The target was a bacterial HIT domain-containing protein, possibly a single domain of it.

Target sequence: MSDCLFCKLVSGEIPSAKVYEDDVCYAFDDIEPEAPVHTLIVPKKHYANLQDDVPPELLGHLLSVVPKVAELKGVDKTGFRCVINTGEDSAATVAHLHIHMLGGVKMGRFTFENSQRAE

Starting minibinder sequence: SLEAKRLAKVTLGIMILKTLAYFAQKAAKNPNRKKKTAQFQKVKKAFDKAAPEAKEALRKMKDKKNPDVLRLARMLKSLQRKMKAVEKALQ

The predicted pose of the binder on its target:
């Protein structure tokens, strides 16, 4: 019995805003979006993060699904950003591998205002 | 640590309830009366099953003064109130 939120969304035990599904992938909209389009693409099989011995073929497939999801969400021509969070410094929250696809707004560059280095 | 694992379990329970409350509110906005009632009742059934489990997990936390535990307890009460308000609005 799974105690993972995203596994429960994939199985249908808990409802989700499904966008796309195939044999190995599931995509759904975040209910607390950080951008006008904020969609998560996850493997159906549970892997905690990128460091969980994920088969390379599955990683390739997950990324190949992103352009299809971008078309479905209407951000394929305007552009989107993909983020995969790993570990505490990235503010990762759910321990089930997921790609954030963010779009529908002009996004800034990668800046970390509270991060300062002597060199 | 064991206490950190317990906190993660409570957090998961609250995230589940938050998701269910979100879809309960969405179901209640459906203009089709039959669909809104059926959809809400399905979500409410899942909520009523999960809420006691989250409450019990909170009760088992040893450090009741932990700010995270206090916040999660407040979120549980808020989500339960939200579900009652949505149900009343459907009557």
């Amino acid at each position: 019995m799974s105690d993972c939120l995203f596994c429960k969304l994939v199985s249908g035990e808990i409802p989700s805003a499904k966008v796309y599904e195939d044999d190995v992938c599931y995509a759904f909209d975040d209910i607390e979006p950080e951008a006008p389009v904020h969609t998560l693409i996850v493997p159906k099989k549970h892997y905690a993060n990128l460091q969980d011995d994920v088969p390379p073929e599955l990683l390739g497939h997950l990324l190949s699904v992103v352009p299809k999801v971008a078309e479905l969400k209407g951000v394929d021509k305007t552009g989107f950003r993909c983020v995969i969070n790993t570990g505490e410094d990235s503010a990762a929250t759910v321990a089930h591998l997921h790609i954030h696809m963010l779009g529908g707004v002009k996004m800034g560059r990668f800046t970390f205002e509270n991060s300062q280095r002597a060199e | 640590s064991l206490e950190a694992k317990r906190l993660a379990k409570v957090t998961l329970g609250i995230m589940i309830l938050k998701t269910l409350a979100y879809f309960a509110q969405k179901a209640a906005k459906n203009p089709n009366r039959k669909k809104k009632t059926a959809q809400f009742q399905k979500v409410k059934k899942a909520f009523d099953k999960a809420a006691p489990e989250a409450k019990e997990a909170l009760r088992k936390m040893k450090d009741k003064k932990n700010p995270d535990v206090l916040r999660l307890a407040r979120m549980l009460k808020s989500l339960q109130r939200k579900m009652k308000a949505v149900e009343k609005a459907l009557q």

All structures and changes in binding were predictions, not measurements.

The first trial made the mutation Leu20Lys in the binder's first helix, and predicted affinity was far lower. Leu20 had rested against the target's Pro15, whereas the lysine variant could not be placed reliably on the target. A charged side chain was probably a poor partner for the nonpolar proline ring. The starting design remained the running best.

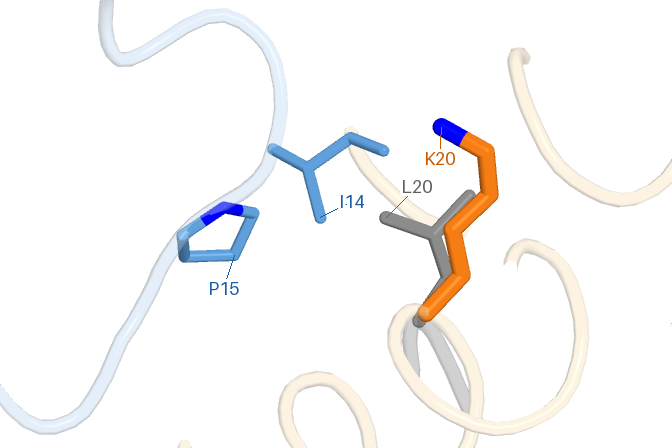
Leu20Lys beside the target's Ile14 and Pro15, with the old side chain gray, the new one orange and target residues blue. In every panel, a dashed line is a polar contact in that particular model; the text follows the consensus of the predictions, so the two can differ.

Leu12Val, also in the first helix, left the score about level and was not kept. Leucine had packed against the target's Asp3 and Leu5, which the shorter valine only grazed, so close packing here seemed to add little.

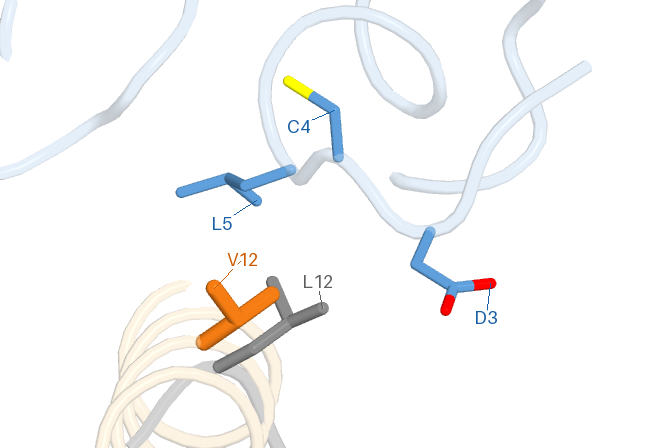
Leu12Val with the target's Asp3, Cys4 and Leu5.

With Thr19Ile, further along that helix, the modelled interface improved. Threonine had touched only the target's Ile14, while isoleucine also reached Leu5 and Ile31. Trading a hydroxyl for more hydrocarbon plausibly suited these oily neighbours, and this design became the running best.

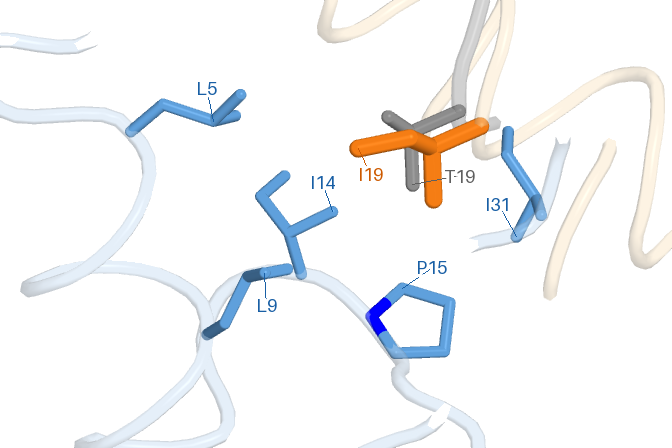
Thr19Ile among the target's Leu5, Ile14 and Ile31.

The next trial combined Ile16Val, Lys18Arg and Ile19Met in the first helix and scored far below the running best. Ile16 had lain against the target's Lys8 and Ile14, Lys18 had formed a salt bridge with its Glu32, and Ile19 had met its hydrophobic patch. Although each mutation was conservative, together they left no dependable bound model, and none could be blamed individually.

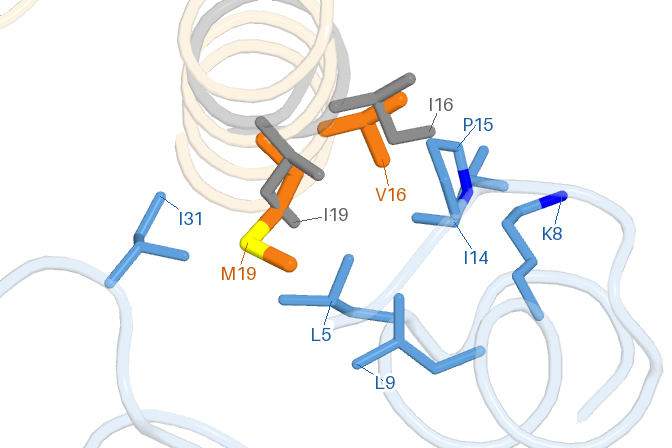
Ile19Met and Ile16Val near the target's Leu5, Lys8, Ile14 and Ile31.

Leu12Phe, with Asn66His in a loop and Ser78Asp in the third helix, was predicted to impair binding. The ring kept leucine's partners and added the target's Cys4 and Lys8, but the binder's Lys18 stopped packing against Glu32. Positions 66 and 78 had no lasting target contact before or after. Extra bulk at one site may have disturbed another, though this trial did not isolate it.

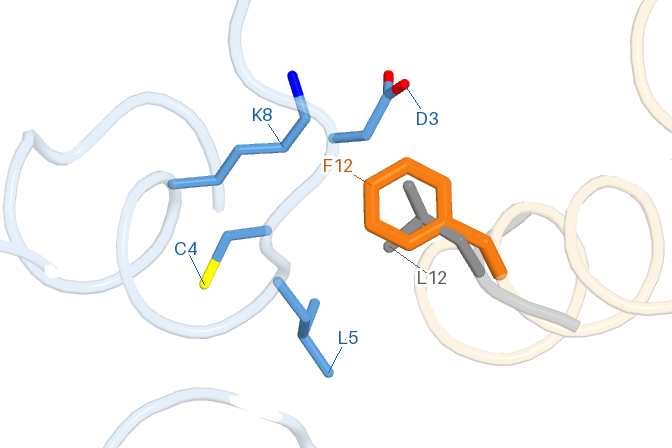
Leu12Phe with the target's Asp3, Cys4, Leu5 and Lys8.

Then came Leu2Ile, Gly13Leu and Ala24Leu, all in the first helix, and predicted affinity was far higher. None of these positions steadily touched the target in either design. Elsewhere, however, the binder's Lys9 gained a salt bridge to the target's Asp3, and Lys49, in its second helix, settled against the target's Glu13. The effect was presumably indirect: leucine favors a helix more than glycine does, and larger side chains can brace a fold. No single mutation could be credited, and all three entered the running best.

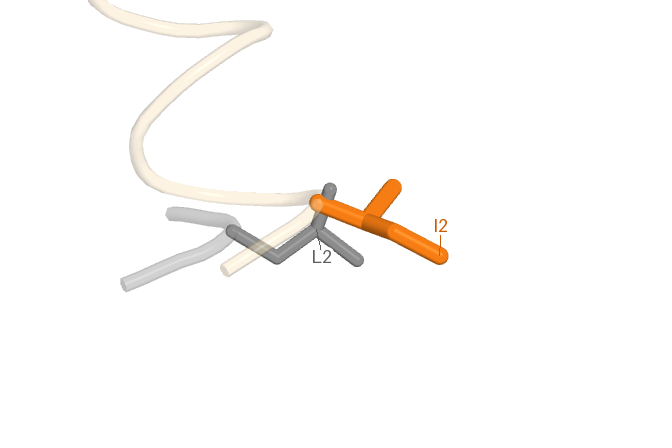
Leu2Ile, with no target residue near enough to be drawn.

Met15Gln, in the first helix, was inferior by the score. Glutamine still lay against the target's Leu5, as methionine had, but the new contacts of the binder's Lys9 and Lys49 disappeared. A polar amide likely matched leucine less well than methionine's nonpolar chain.

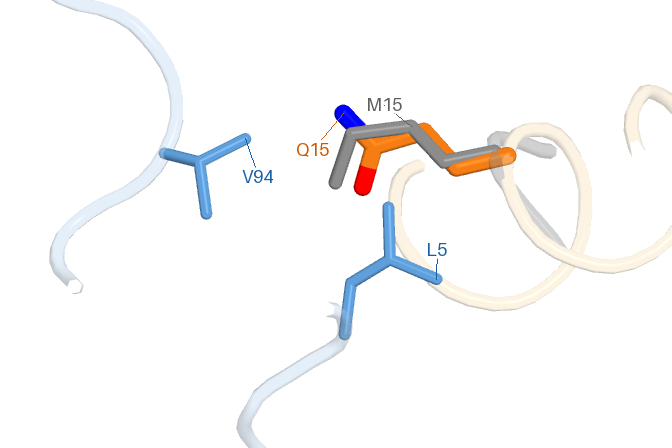
Met15Gln near the target's Leu5 and Val94.

Tyr22Phe, on the same helix, made no appreciable difference to predicted affinity. Either ring leaned on the target's Ile31, suggesting that the hydroxyl was dispensable. The running best kept tyrosine.

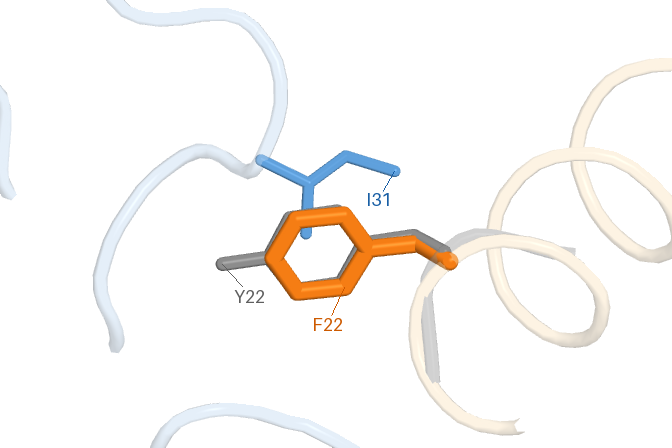
Tyr22Phe beside the target's Ile31.

When Lys9Arg, Ile16Glu and Lys49His were made together, the modelled interface deteriorated sharply. Arg9 preserved the salt bridge to the target's Asp3, and Glu16 formed one with its Lys8 while touching Leu5 and Ile14. But His49 let go of Glu13, the binder's Leu12 lost its packing, and its Leu20 moved from Pro15 to Ile14. The cost of placing a charge among hydrophobic residues may have outweighed the new ion pair.

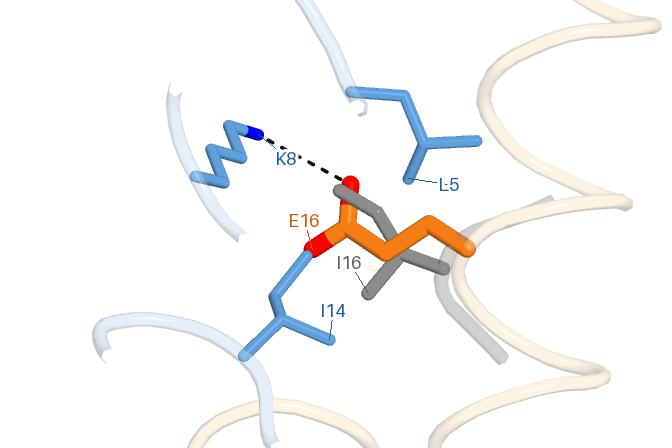
Ile16Glu with the target's Leu5, Lys8 and Ile14.

A design carrying Leu12Met, Ile19Tyr and Tyr22Gln scored far below the running best. Met12 exchanged the target's Leu5 for Cys4, while Tyr19 added a hydrogen bond to the target's Pro15 backbone and Gln22 one to its Glu32. Meanwhile, the binder's Lys18 lost its salt bridge, Met15 left Leu5, and Leu20 left Pro15. The hydrogen bonds apparently did not repay those losses.

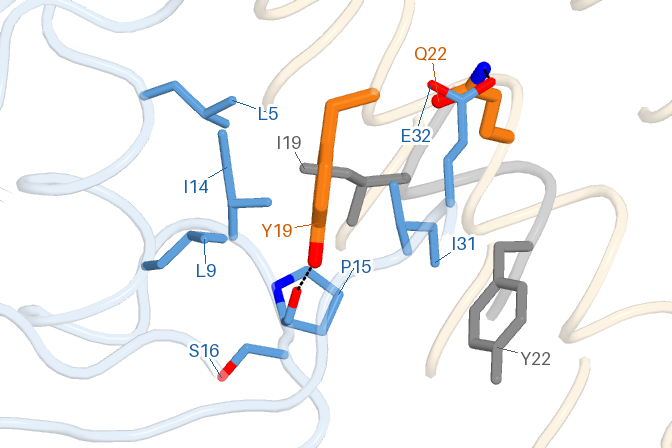
Ile19Tyr and Tyr22Gln near the target's Ile14, Pro15, Ile31 and Glu32.

Met15Ser and Ile19Phe, joined by Lys42Gln in the second helix, gave much lower predicted affinity. Phenylalanine extended isoleucine's reach to the target's Leu9 and Phe28, but the small serine hardly met Leu5, and position 42 lost its faint touch on Pro15. The binder's Lys9 also lost its salt bridge, and its Phe23 came away from the target's Ser16 and Ala17. A larger residue at 19 seemed unable to compensate for thinner packing around it.

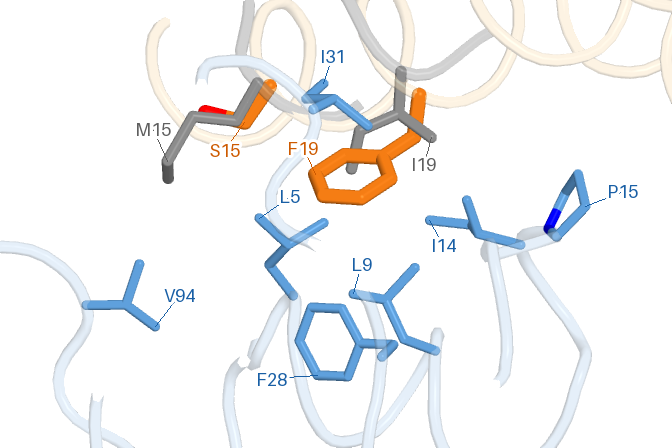
Ile19Phe and Met15Ser among the target's Leu5, Leu9, Ile14, Phe28 and Ile31.

Thr11Arg and Ile19Thr in the first helix, with Phe47Trp in the second, scored about even with the running best and were not adopted. Positions 11 and 47 made no stable target contact either way, and Thr19 again touched only the target's Ile14. Given isoleucine's earlier advantage, the contacts did not explain this tie; the other mutations, or those already kept, may have compensated.

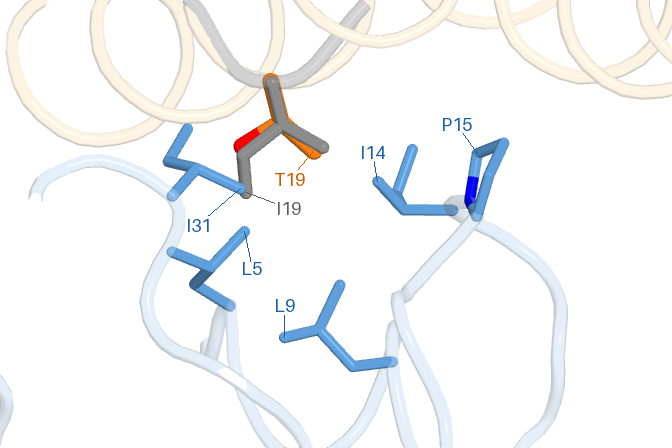
Ile19Thr with the target's Leu5, Ile14 and Ile31.

Phe23Val, alone in the first helix, was predicted to impair binding severely. The ring had covered the target's Pro15, Ser16 and Ala17, and with valine no convincing complex emerged. A short, branched side chain probably could not span that stretch of loop.

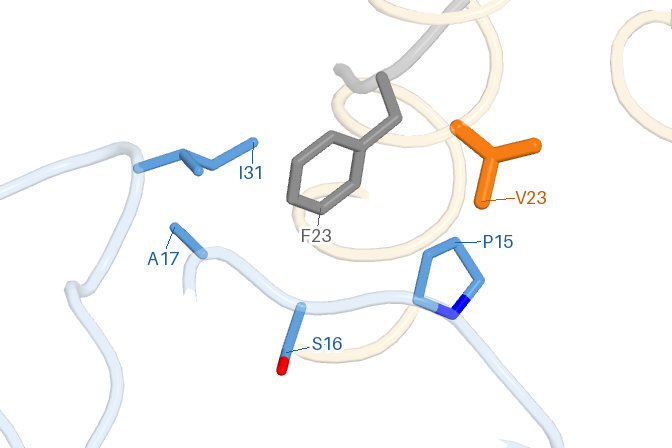
Phe23Val near the target's Pro15, Ser16, Ala17 and Ile31.

The loop mutations Pro31Lys and Asn66His, with Ala89Glu in the third helix, left predicted affinity essentially unchanged. Neither the old nor the new residues engaged the target consistently, which fitted the result, and the running best stood.

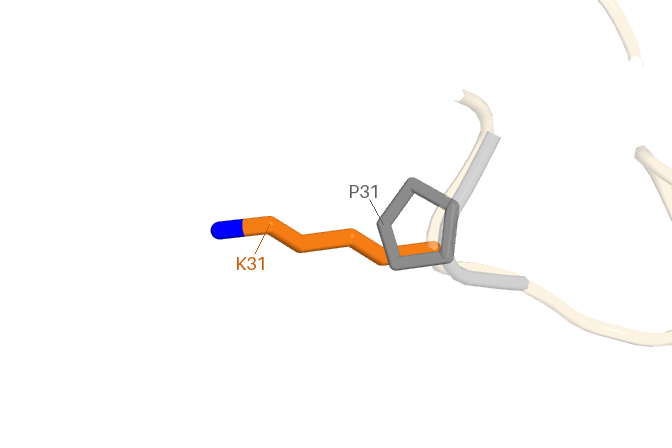
Pro31Lys, with no target residue within drawing distance.

The combination of Lys18Gln, Leu20Val and Tyr22Leu was greatly inferior by the score. The original residues had met the target's Glu32, Pro15 and Ile31, respectively, and the variant's placement was too uncertain to read. Removing a charge, shortening a side chain and losing a ring could each have contributed.

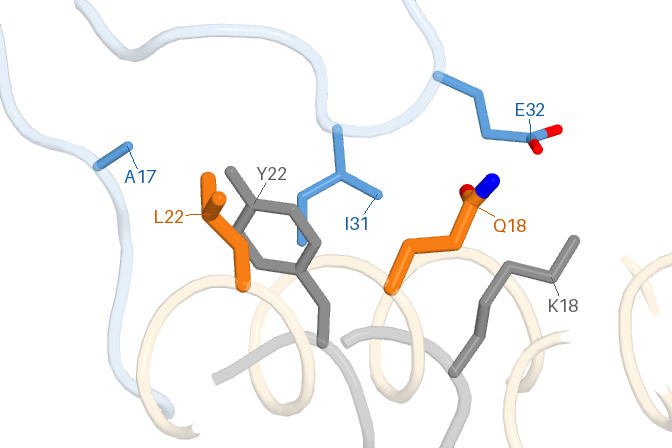
Lys18Gln and Tyr22Leu beside the target's Ala17, Ile31 and Glu32.

With Leu12Asn, Ile16Gly and Ile19Phe, the modelled interface deteriorated greatly. Asn12 replaced leucine's packing with a hydrogen bond to the target's Asp3 backbone. Gly16 gave up the target's Lys8 and Ile14 and merely brushed Leu5, while Phe19 gained Leu9 and Phe28 but lost Ile14. The binder shifted, separating its Lys9, Met15 and Leu20 from their former partners. Glycine may have both left a gap and loosened the helix.

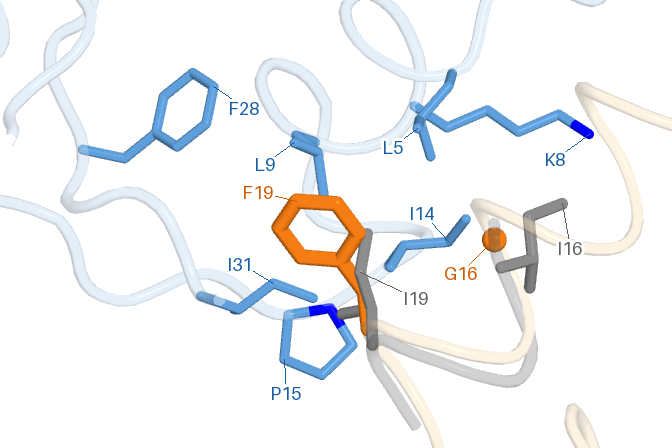
Ile19Phe and Ile16Gly among the target's Leu5, Lys8, Leu9, Ile14 and Phe28.

The best design overall therefore carried Leu2Ile, Gly13Leu, Thr19Ile and Ala24Leu. It scored far above the start, and its interface was modelled with confidence.

Its sequence was: SIEAKRLAKVTLLIMILKILAYFLQKAAKNPNRKKKTAQFQKVKKAFDKAAPEAKEALRKMKDKKNPDVLRLARMLKSLQRKMKAVEKALQ

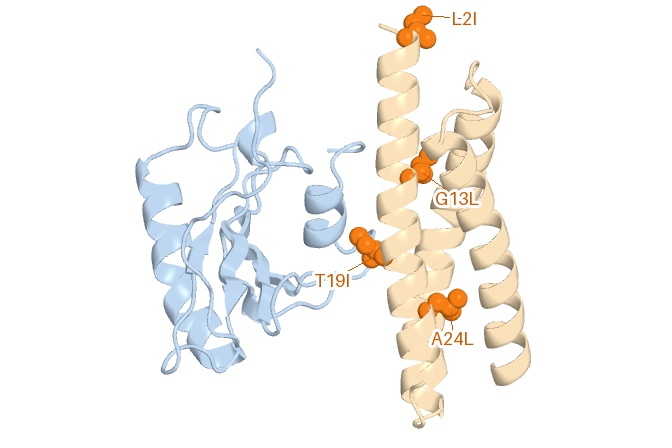
The whole final complex, with the target pale blue, the binder pale orange and side chains that differ from the start as orange spheres.

For this target, the predictions favored a hydrophobic face on the binder's first helix: Met15 against the target's Leu5, Ile16 against Lys8 and Ile14, Leu20 against Pro15, and the broad ring of Phe23 across Pro15, Ser16 and Ala17. Single mutations made the strongest case for positions 20 and 23. Isoleucine was favored at 19, reaching Leu5, Ile14 and Ile31, although threonine sufficed in one combination. Position 12 accepted leucine or valine, and position 22 tyrosine or phenylalanine.

Around that face, the best model set the binder's Lys9, Lys18 and Lys49 against the target's acidic Asp3, Glu32 and Glu13, and it benefited from Ile2, Leu13 and Leu24 as a group outside the interface. The predictions argued against lysine at 20, glutamine at 15 and valine at 23. Less directly, since these came only in combinations, they disfavored a smaller or charged residue at 16 and an aromatic one at 19. New contacts generally did not pay when established ones were lost.